Q: Which residue stands out at this site?

A: An arginine in a target loop, met by both helices of a 63-residue minibinder. The target is the bacterial UPF0235 protein KF833_05700. All structures here are computed, and each effect on binding is a prediction from a model's assessment of the interface, not a measurement.

Q: Here is the target: MSVPPPCIRETAHGVDLILRVRPRASRNRIGPPEGDALAVWVTAPPVDAAANEAVLHLLAEALGRRRGDLALMKGATARRKVVRVAGLTGEQVLARLQPASPELDPAMGRAK

And the starting binder: SLEELMEELDFLWDALAKLYHAEEALRKAGETRAARRVSRIIDRVQARYNRVDDEEEAEIAAQ

Folding the sequences together gives this model.
């Protein structure tokens, strides 16, 4: 069984994802789940609510979770954010973020 | 260093957020020419953000 990287942290309250965000990207994208921070690209501008919701929505879809299962714990006004995911283990989060799916969207890489 | 790149990205993010709010406020006030000038500044700062972000990613990959 794989040990989750530092950007995927199991806590007493759920799994925390440590993110670094690029705003106003050409498309939404999640980088490989490795290292100290998970790279996330969002098309949204770096206005706090817009960027935050885009990140939460993108991660929820990638993890097969409902928007309500995710909470922004830190970084509401910063590029470095911490998102808590309910209902998954660190291993499940790691598995669902693996680059085996193209850009974490099975249909995306073929259409564009 | 990686720490310096990370700190610069934090500053650039904050700058972009503030510039975006200023642009939006100017457009709402009907100050279209001023808003367009701010938009061009946003573009330049975003380009720098992207370059520093790419450099950070490359630095991380080299470790």
């Amino acid at each position: 069984m794989s040990v989750p990287p530092p950007c995927i942290r199991e806590t007493a309250h759920g799994v925390d994802l440590i993110l670094r965000v690029r705003p106003r990207a050409s498309r939404n994208r999640i980088g490989p789940p490795e290292g100290d921070a998970l790279a996330v690209w969002v098309t949204a501008p770096p206005v706090d609510a817009a960027a935050n919701e885009a990140v939460l929505h993108l991660l929820a879809e990638a993890l097969g979770r409902r928007r309500g299962d995710l909470a922004l714990m830190k970084g509401a006004t910063a590029r470095r954010k911490v998102v808590r995911v309910a209902g998954l283990t660190g291993e499940q989060v790691l598995a669902r973020l693996q680059p085996a799916s193209p850009e974490l969207d099975p249909a995306m890489g073929r259409a564009k | 260093s990686l720490e310096e790149l990370m700190e610069e990205l934090d500053f650039l993010w904050d700058a972009l957020a503030k510039l975006y709010h200023a642009e939006e406020a100017l457009r709402k006030a009907g100050e279209t020419r001023a808003a367009r000038r701010v938009s061009r500044i946003i573009d330049r700062v975003q380009a720098r953000y992207n370059r520093v972000d790419d450099e950070e990613e490359a630095e991380i990959a080299a470790q």

How do they meet?

A: That arginine is Arg79. The binder's first helix lays Trp13 between it and the target's Pro23 and Pro46, while the second offers acidic side chains to the target's Arg22, Arg24 and Arg79.

Q: What does A17V/E56D do?

A: It scores below the starting design, our incumbent. Binder Ala17 grazes the target's Pro46, and Glu56 forms a salt bridge with its Arg79. The mutant has no reliable placement, so crowding by valine and aspartate's shorter reach are only guesses.

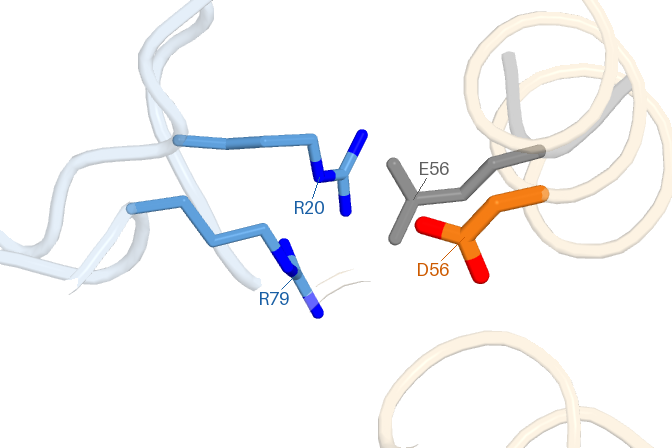
E56D near target Arg20 and Arg79, with the old side chain gray, the new one orange and target residues blue. Only one of the repeated predictions is pictured each time, with dashes for its possible hydrogen bonds; the discussion ignores those that don't recur across predictions.

Q: And Y20H/Y49F/D53T?

A: This mutant comes out about level. Histidine keeps the tyrosine's contacts with target Pro45 and Val47, adding Pro46. Phe49 loses a hydrogen bond to the target's Val21 backbone, and Thr53 loses the salt bridge to its Arg22. Either those bonds matter little or the changes offset each other.

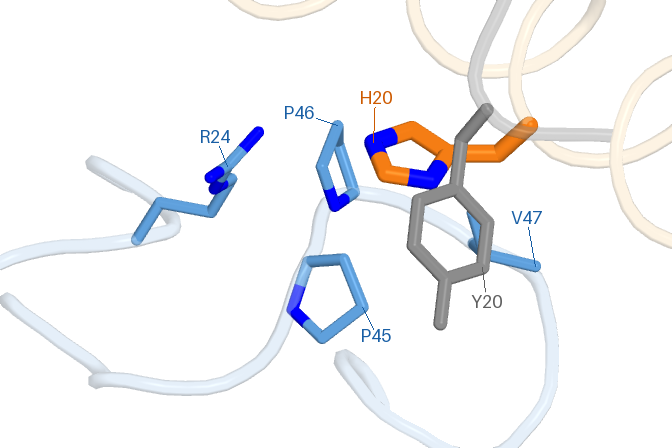
Y20H beside target Arg24, Pro45, Pro46 and Val47.

Q: How about Y20P/I60Y?

A: It scores below the incumbent, and its position is uncertain. Binder Tyr20 covers target Pro45 and Val47, whereas Ile60 only brushes target Arg20. Proline removes the aromatic ring and may disrupt the first helix, though neither swap is isolated.

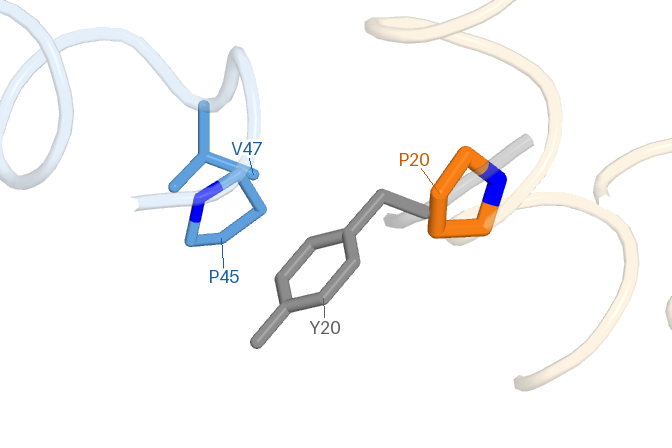
Y20P beside target Pro45 and Val47.

Q: What about I42L/Y49L/D54E?

A: The score falls below the incumbent's. Originally, binder Ile42 skims target Arg24, Tyr49 lies against target Pro23 and Arg79, and Asp54 pairs with target Arg22. With no dependable model of the new complex, the responsible swap is unclear.

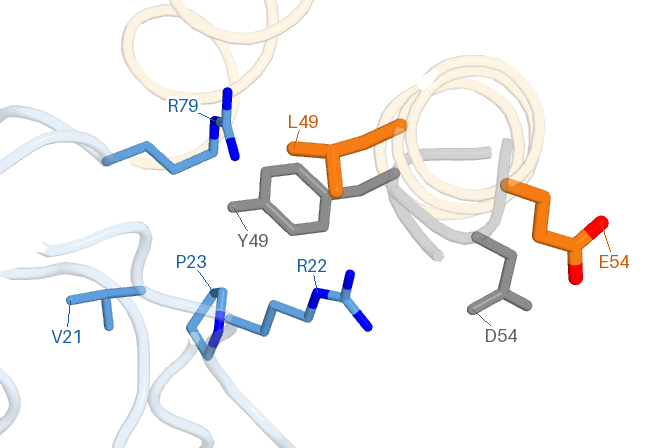
Y49L/D54E near target Val21, Arg22, Pro23 and Arg79.

Q: N50T by itself?

A: It scores below the incumbent and cannot be placed with confidence. Binder Asn50 hardly meets the target's Arg22, so contacts explain little. Threonine's branching near the backbone may suit this helical position poorly.

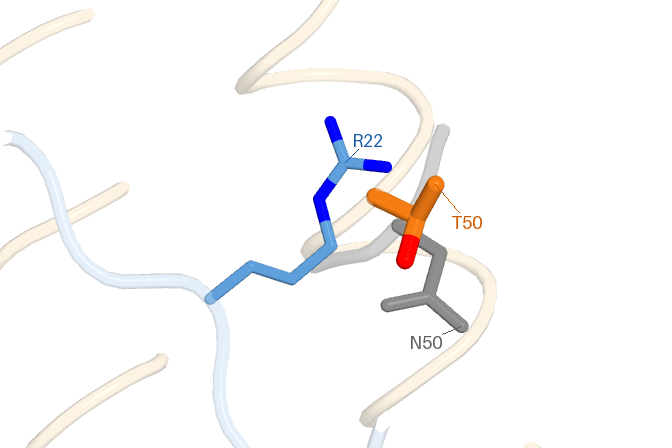
N50T near target Arg22.

Q: What happens with Y49N?

A: The score is essentially unchanged. Asparagine gives up the bond to the target's Val21 backbone and the contact with its Arg79, just grazing Pro23. The tyrosine thus appears dispensable in this design.

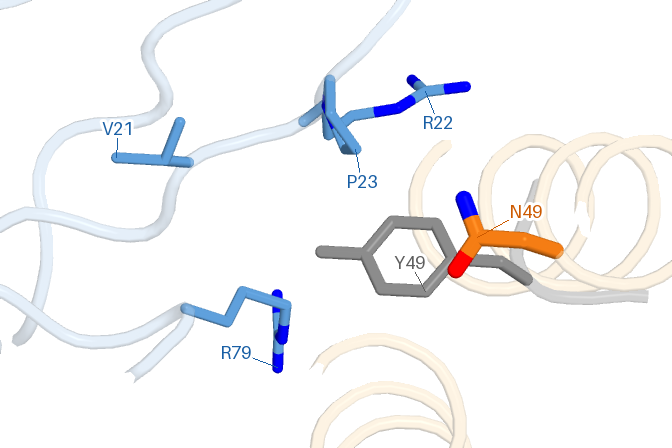
Y49N near target Val21, Arg22, Pro23 and Arg79.

Q: And L9R?

A: That lands below the incumbent, without a trustworthy pose. Binder Leu9 rests against the target's Arg79, so the swap plausibly replaces nonpolar packing with repulsion between positive charges.

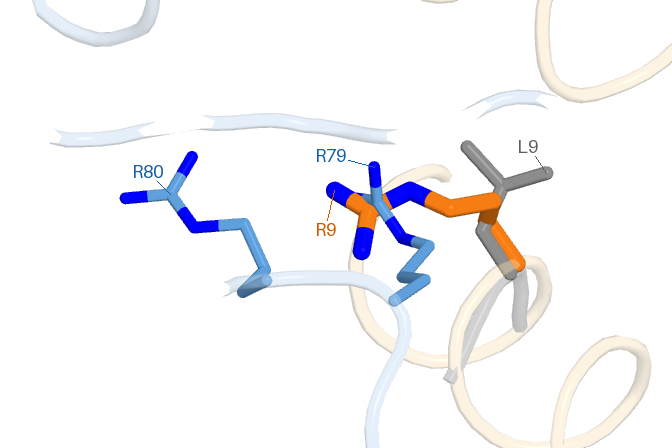
L9R, laid onto the earlier design's pose, beside target Arg79 and Arg80.

Q: What does V52A do?

A: It scores above the incumbent and replaces it. Neither side chain touches the target consistently, so contacts do not explain the gain. Alanine favors helices more than valine does and may steady the binder.

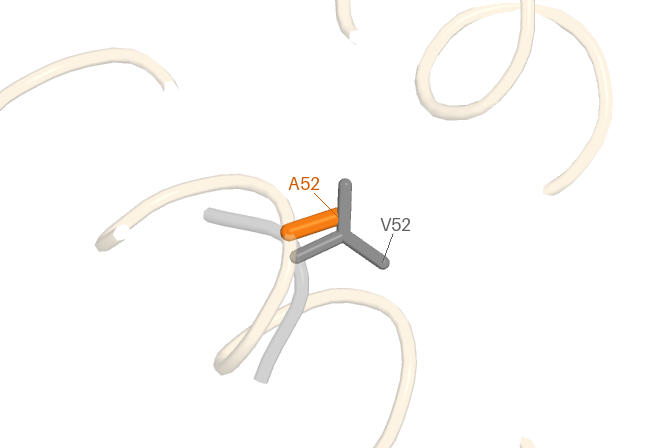
V52A, with no target residue close enough to draw.

Q: How does L16F/Q46N/E57Q fare?

A: Above the incumbent, so all three swaps carry forward. Binder Phe16 extends leucine's contact with target Pro46 to Pro23 and Arg24. Asn46 loses glutamine's bond to the target's Pro23 backbone, while Gln57 gains a hydrogen bond to its Arg20. Binder Trp13 now bonds to the target's Thr77 backbone but leaves Ala51 and Lys81. The broader ring may help, but no swap earns sole credit.

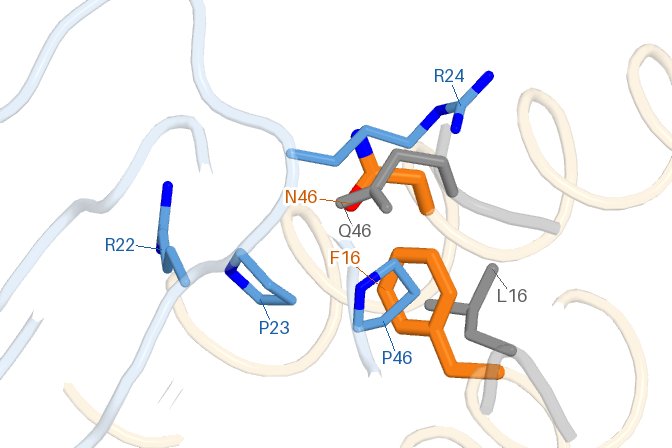
L16F/Q46N near target Arg22, Pro23, Arg24 and Pro46.

Q: What about L9Y/W13Y?

A: It scores far below the incumbent, with no convincing placement. Binder Leu9 lies on target Arg79, and Trp13 nestles among target Val21, Pro23, Ala78 and Arg79. Tyrosine may fail to reproduce tryptophan's fit and its bond to Thr77, though the extra bulk at position 9 could also hurt.

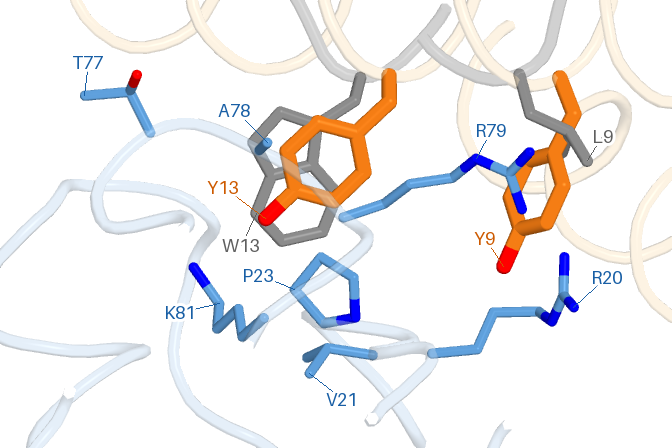
W13Y/L9Y among target Arg20, Val21, Pro23, Thr77, Ala78, Arg79 and Lys81.

Q: And F16D/A17E/Q57R?

A: This mutant falls far below the incumbent, its binding mode unresolved. Binder Phe16 and Ala17 face the target's Pro46, and Gln57 bonds to its Arg20. Acids against a proline-rich surface and arginine facing arginine are both plausible liabilities.

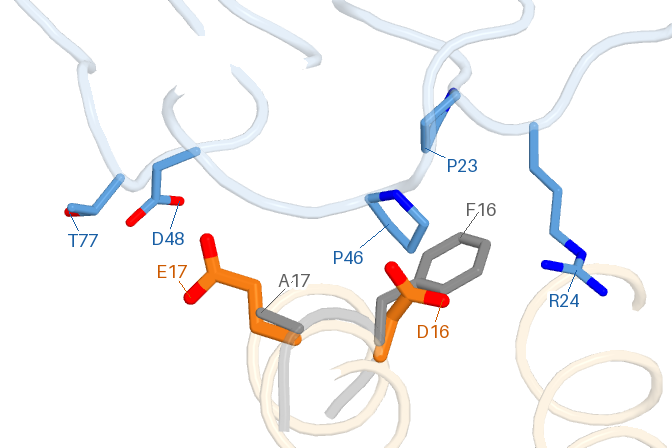
F16D/A17E, laid onto the earlier design's pose, near target Pro23, Arg24, Pro46, Asp48 and Thr77.

Q: What comes of D53W?

A: It scores above the incumbent and takes over. Aspartate's salt bridges to target Arg20 and Arg22 give way to a ring lying across both arginines, plus the target's Val21, Ala39 and Trp41. Binder Trp13 also regains target Ala51 and Lys81, while binder His21 and Ile42 lose contacts. Arginines stack well on aromatic rings, so broad coverage probably outweighs charge pairing here.

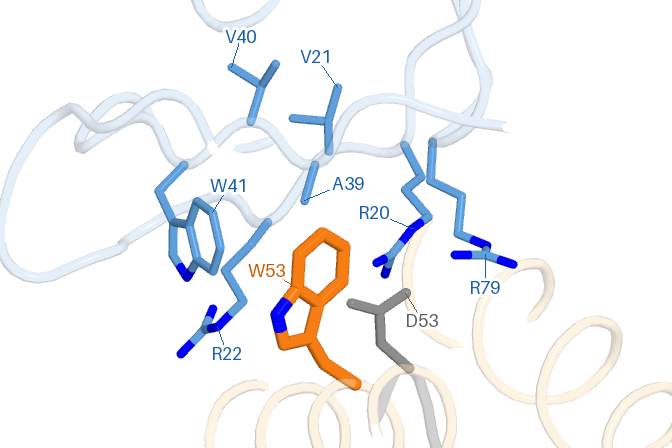
D53W against target Arg20, Val21, Arg22, Ala39, Val40, Trp41 and Arg79.

Q: And N50E/Q57A?

A: The pair scores above the incumbent, and both swaps stay. Binder Glu50 turns asparagine's hydrogen bond with target Arg22 into a salt bridge, while Ala57 surrenders the bond to target Arg20. The charge pair may help, as may the liking both new residues have for helices.

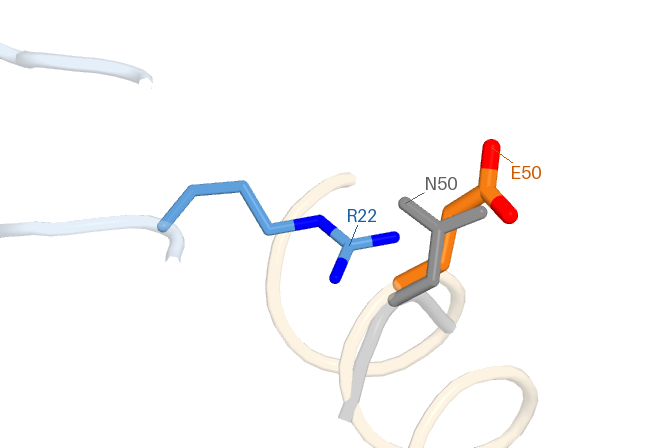
N50E beside target Arg22.

Q: What does A57E do?

A: It roughly ties with the incumbent, so alanine stays. Glutamate forms a salt bridge with target Arg20, which alanine scarcely reaches, and binder Met6 meets target Arg80. An added salt bridge need not improve predicted binding.

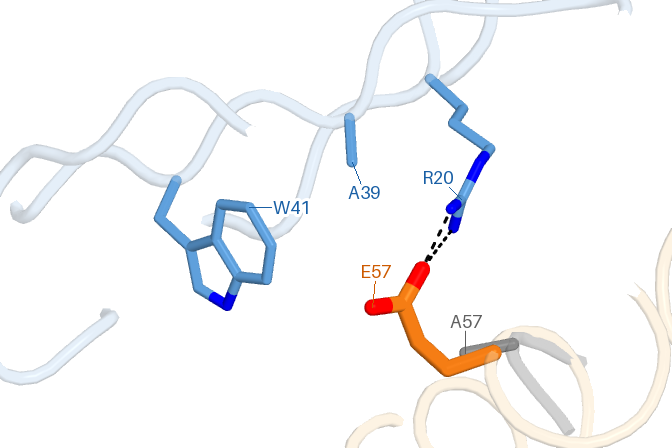
A57E near target Arg20, Ala39 and Trp41.

Q: How about A17N/Y49F?

A: It scores below the incumbent. Binder Asn17 gains a hydrogen bond to the target's Pro46 backbone. Phe49 still lies against target Arg22 and Pro23 but cannot bond to Val21. That loss might matter now, yet earlier mutants tolerate it, so the cause remains uncertain.

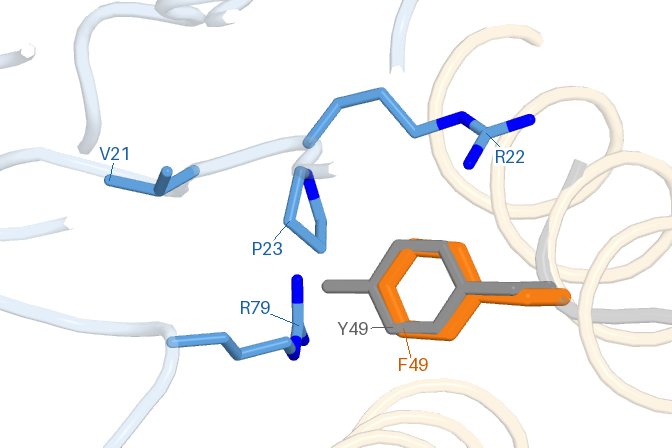
Y49F near target Val21, Arg22, Pro23 and Arg79.

Q: And F16L/A17N/N46F/A57E?

A: This mutant scores above the incumbent and succeeds it. Binder Leu16 retreats to target Pro46, while Phe46, giving up asparagine's bond to target Arg22, covers the Pro23 and Arg24 that Phe16 vacates. Asn17 bonds to the target's Pro46 backbone and Asp48, and Glu57 pairs with its Arg20 and touches Trp41. The ring seems to work from either helix, but the gain belongs to the combination.

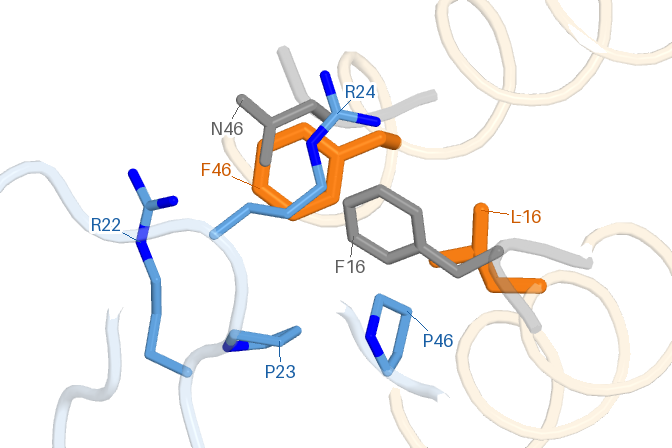
N46F/F16L near target Arg22, Pro23, Arg24 and Pro46.

Q: Which design is best overall?

A: That last mutant, which scores far above the start and has a confidently predicted interface. Its net changes are A17N/Q46F/N50E/V52A/D53W, giving: SLEELMEELDFLWDALNKLYHAEEALRKAGETRAARRVSRIIDRVFARYERAWDEEEAEIAAQ

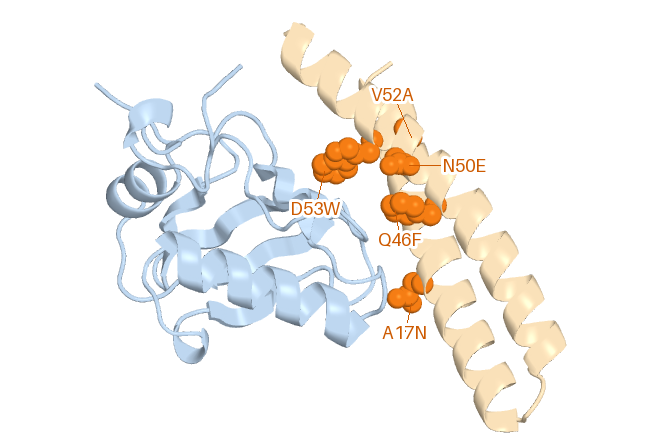
The whole final complex, with the target pale blue, the binder pale orange and side chains that differ from the start as orange spheres.

Q: What does this target want from a binder?

A: The predictions favor aromatic rings over its prolines and arginines, with acids nearby. On the binder's first helix, that means Trp13 between the target loops, Leu9 against Arg79, and Leu16 and Tyr20 over the loop containing Pro46. On the second, it means Trp53 across the strand residues and Ala52 beside it, both supported by single swaps. Phe46 over target Pro23 and Arg24, and Asn17 bonding to target Asp48, have support only in combination.

Binder Asp10, Asp43, Glu50, Glu56 and Glu57 pair with target arginines, although Glu57 alone adds no clear benefit. The predictions disfavor arginine at binder position 9 and threonine at 50. Less certainly, since these come with other swaps, they argue against replacing Trp13, putting acids at 16 and 17, or introducing proline at 20 or arginine at 57.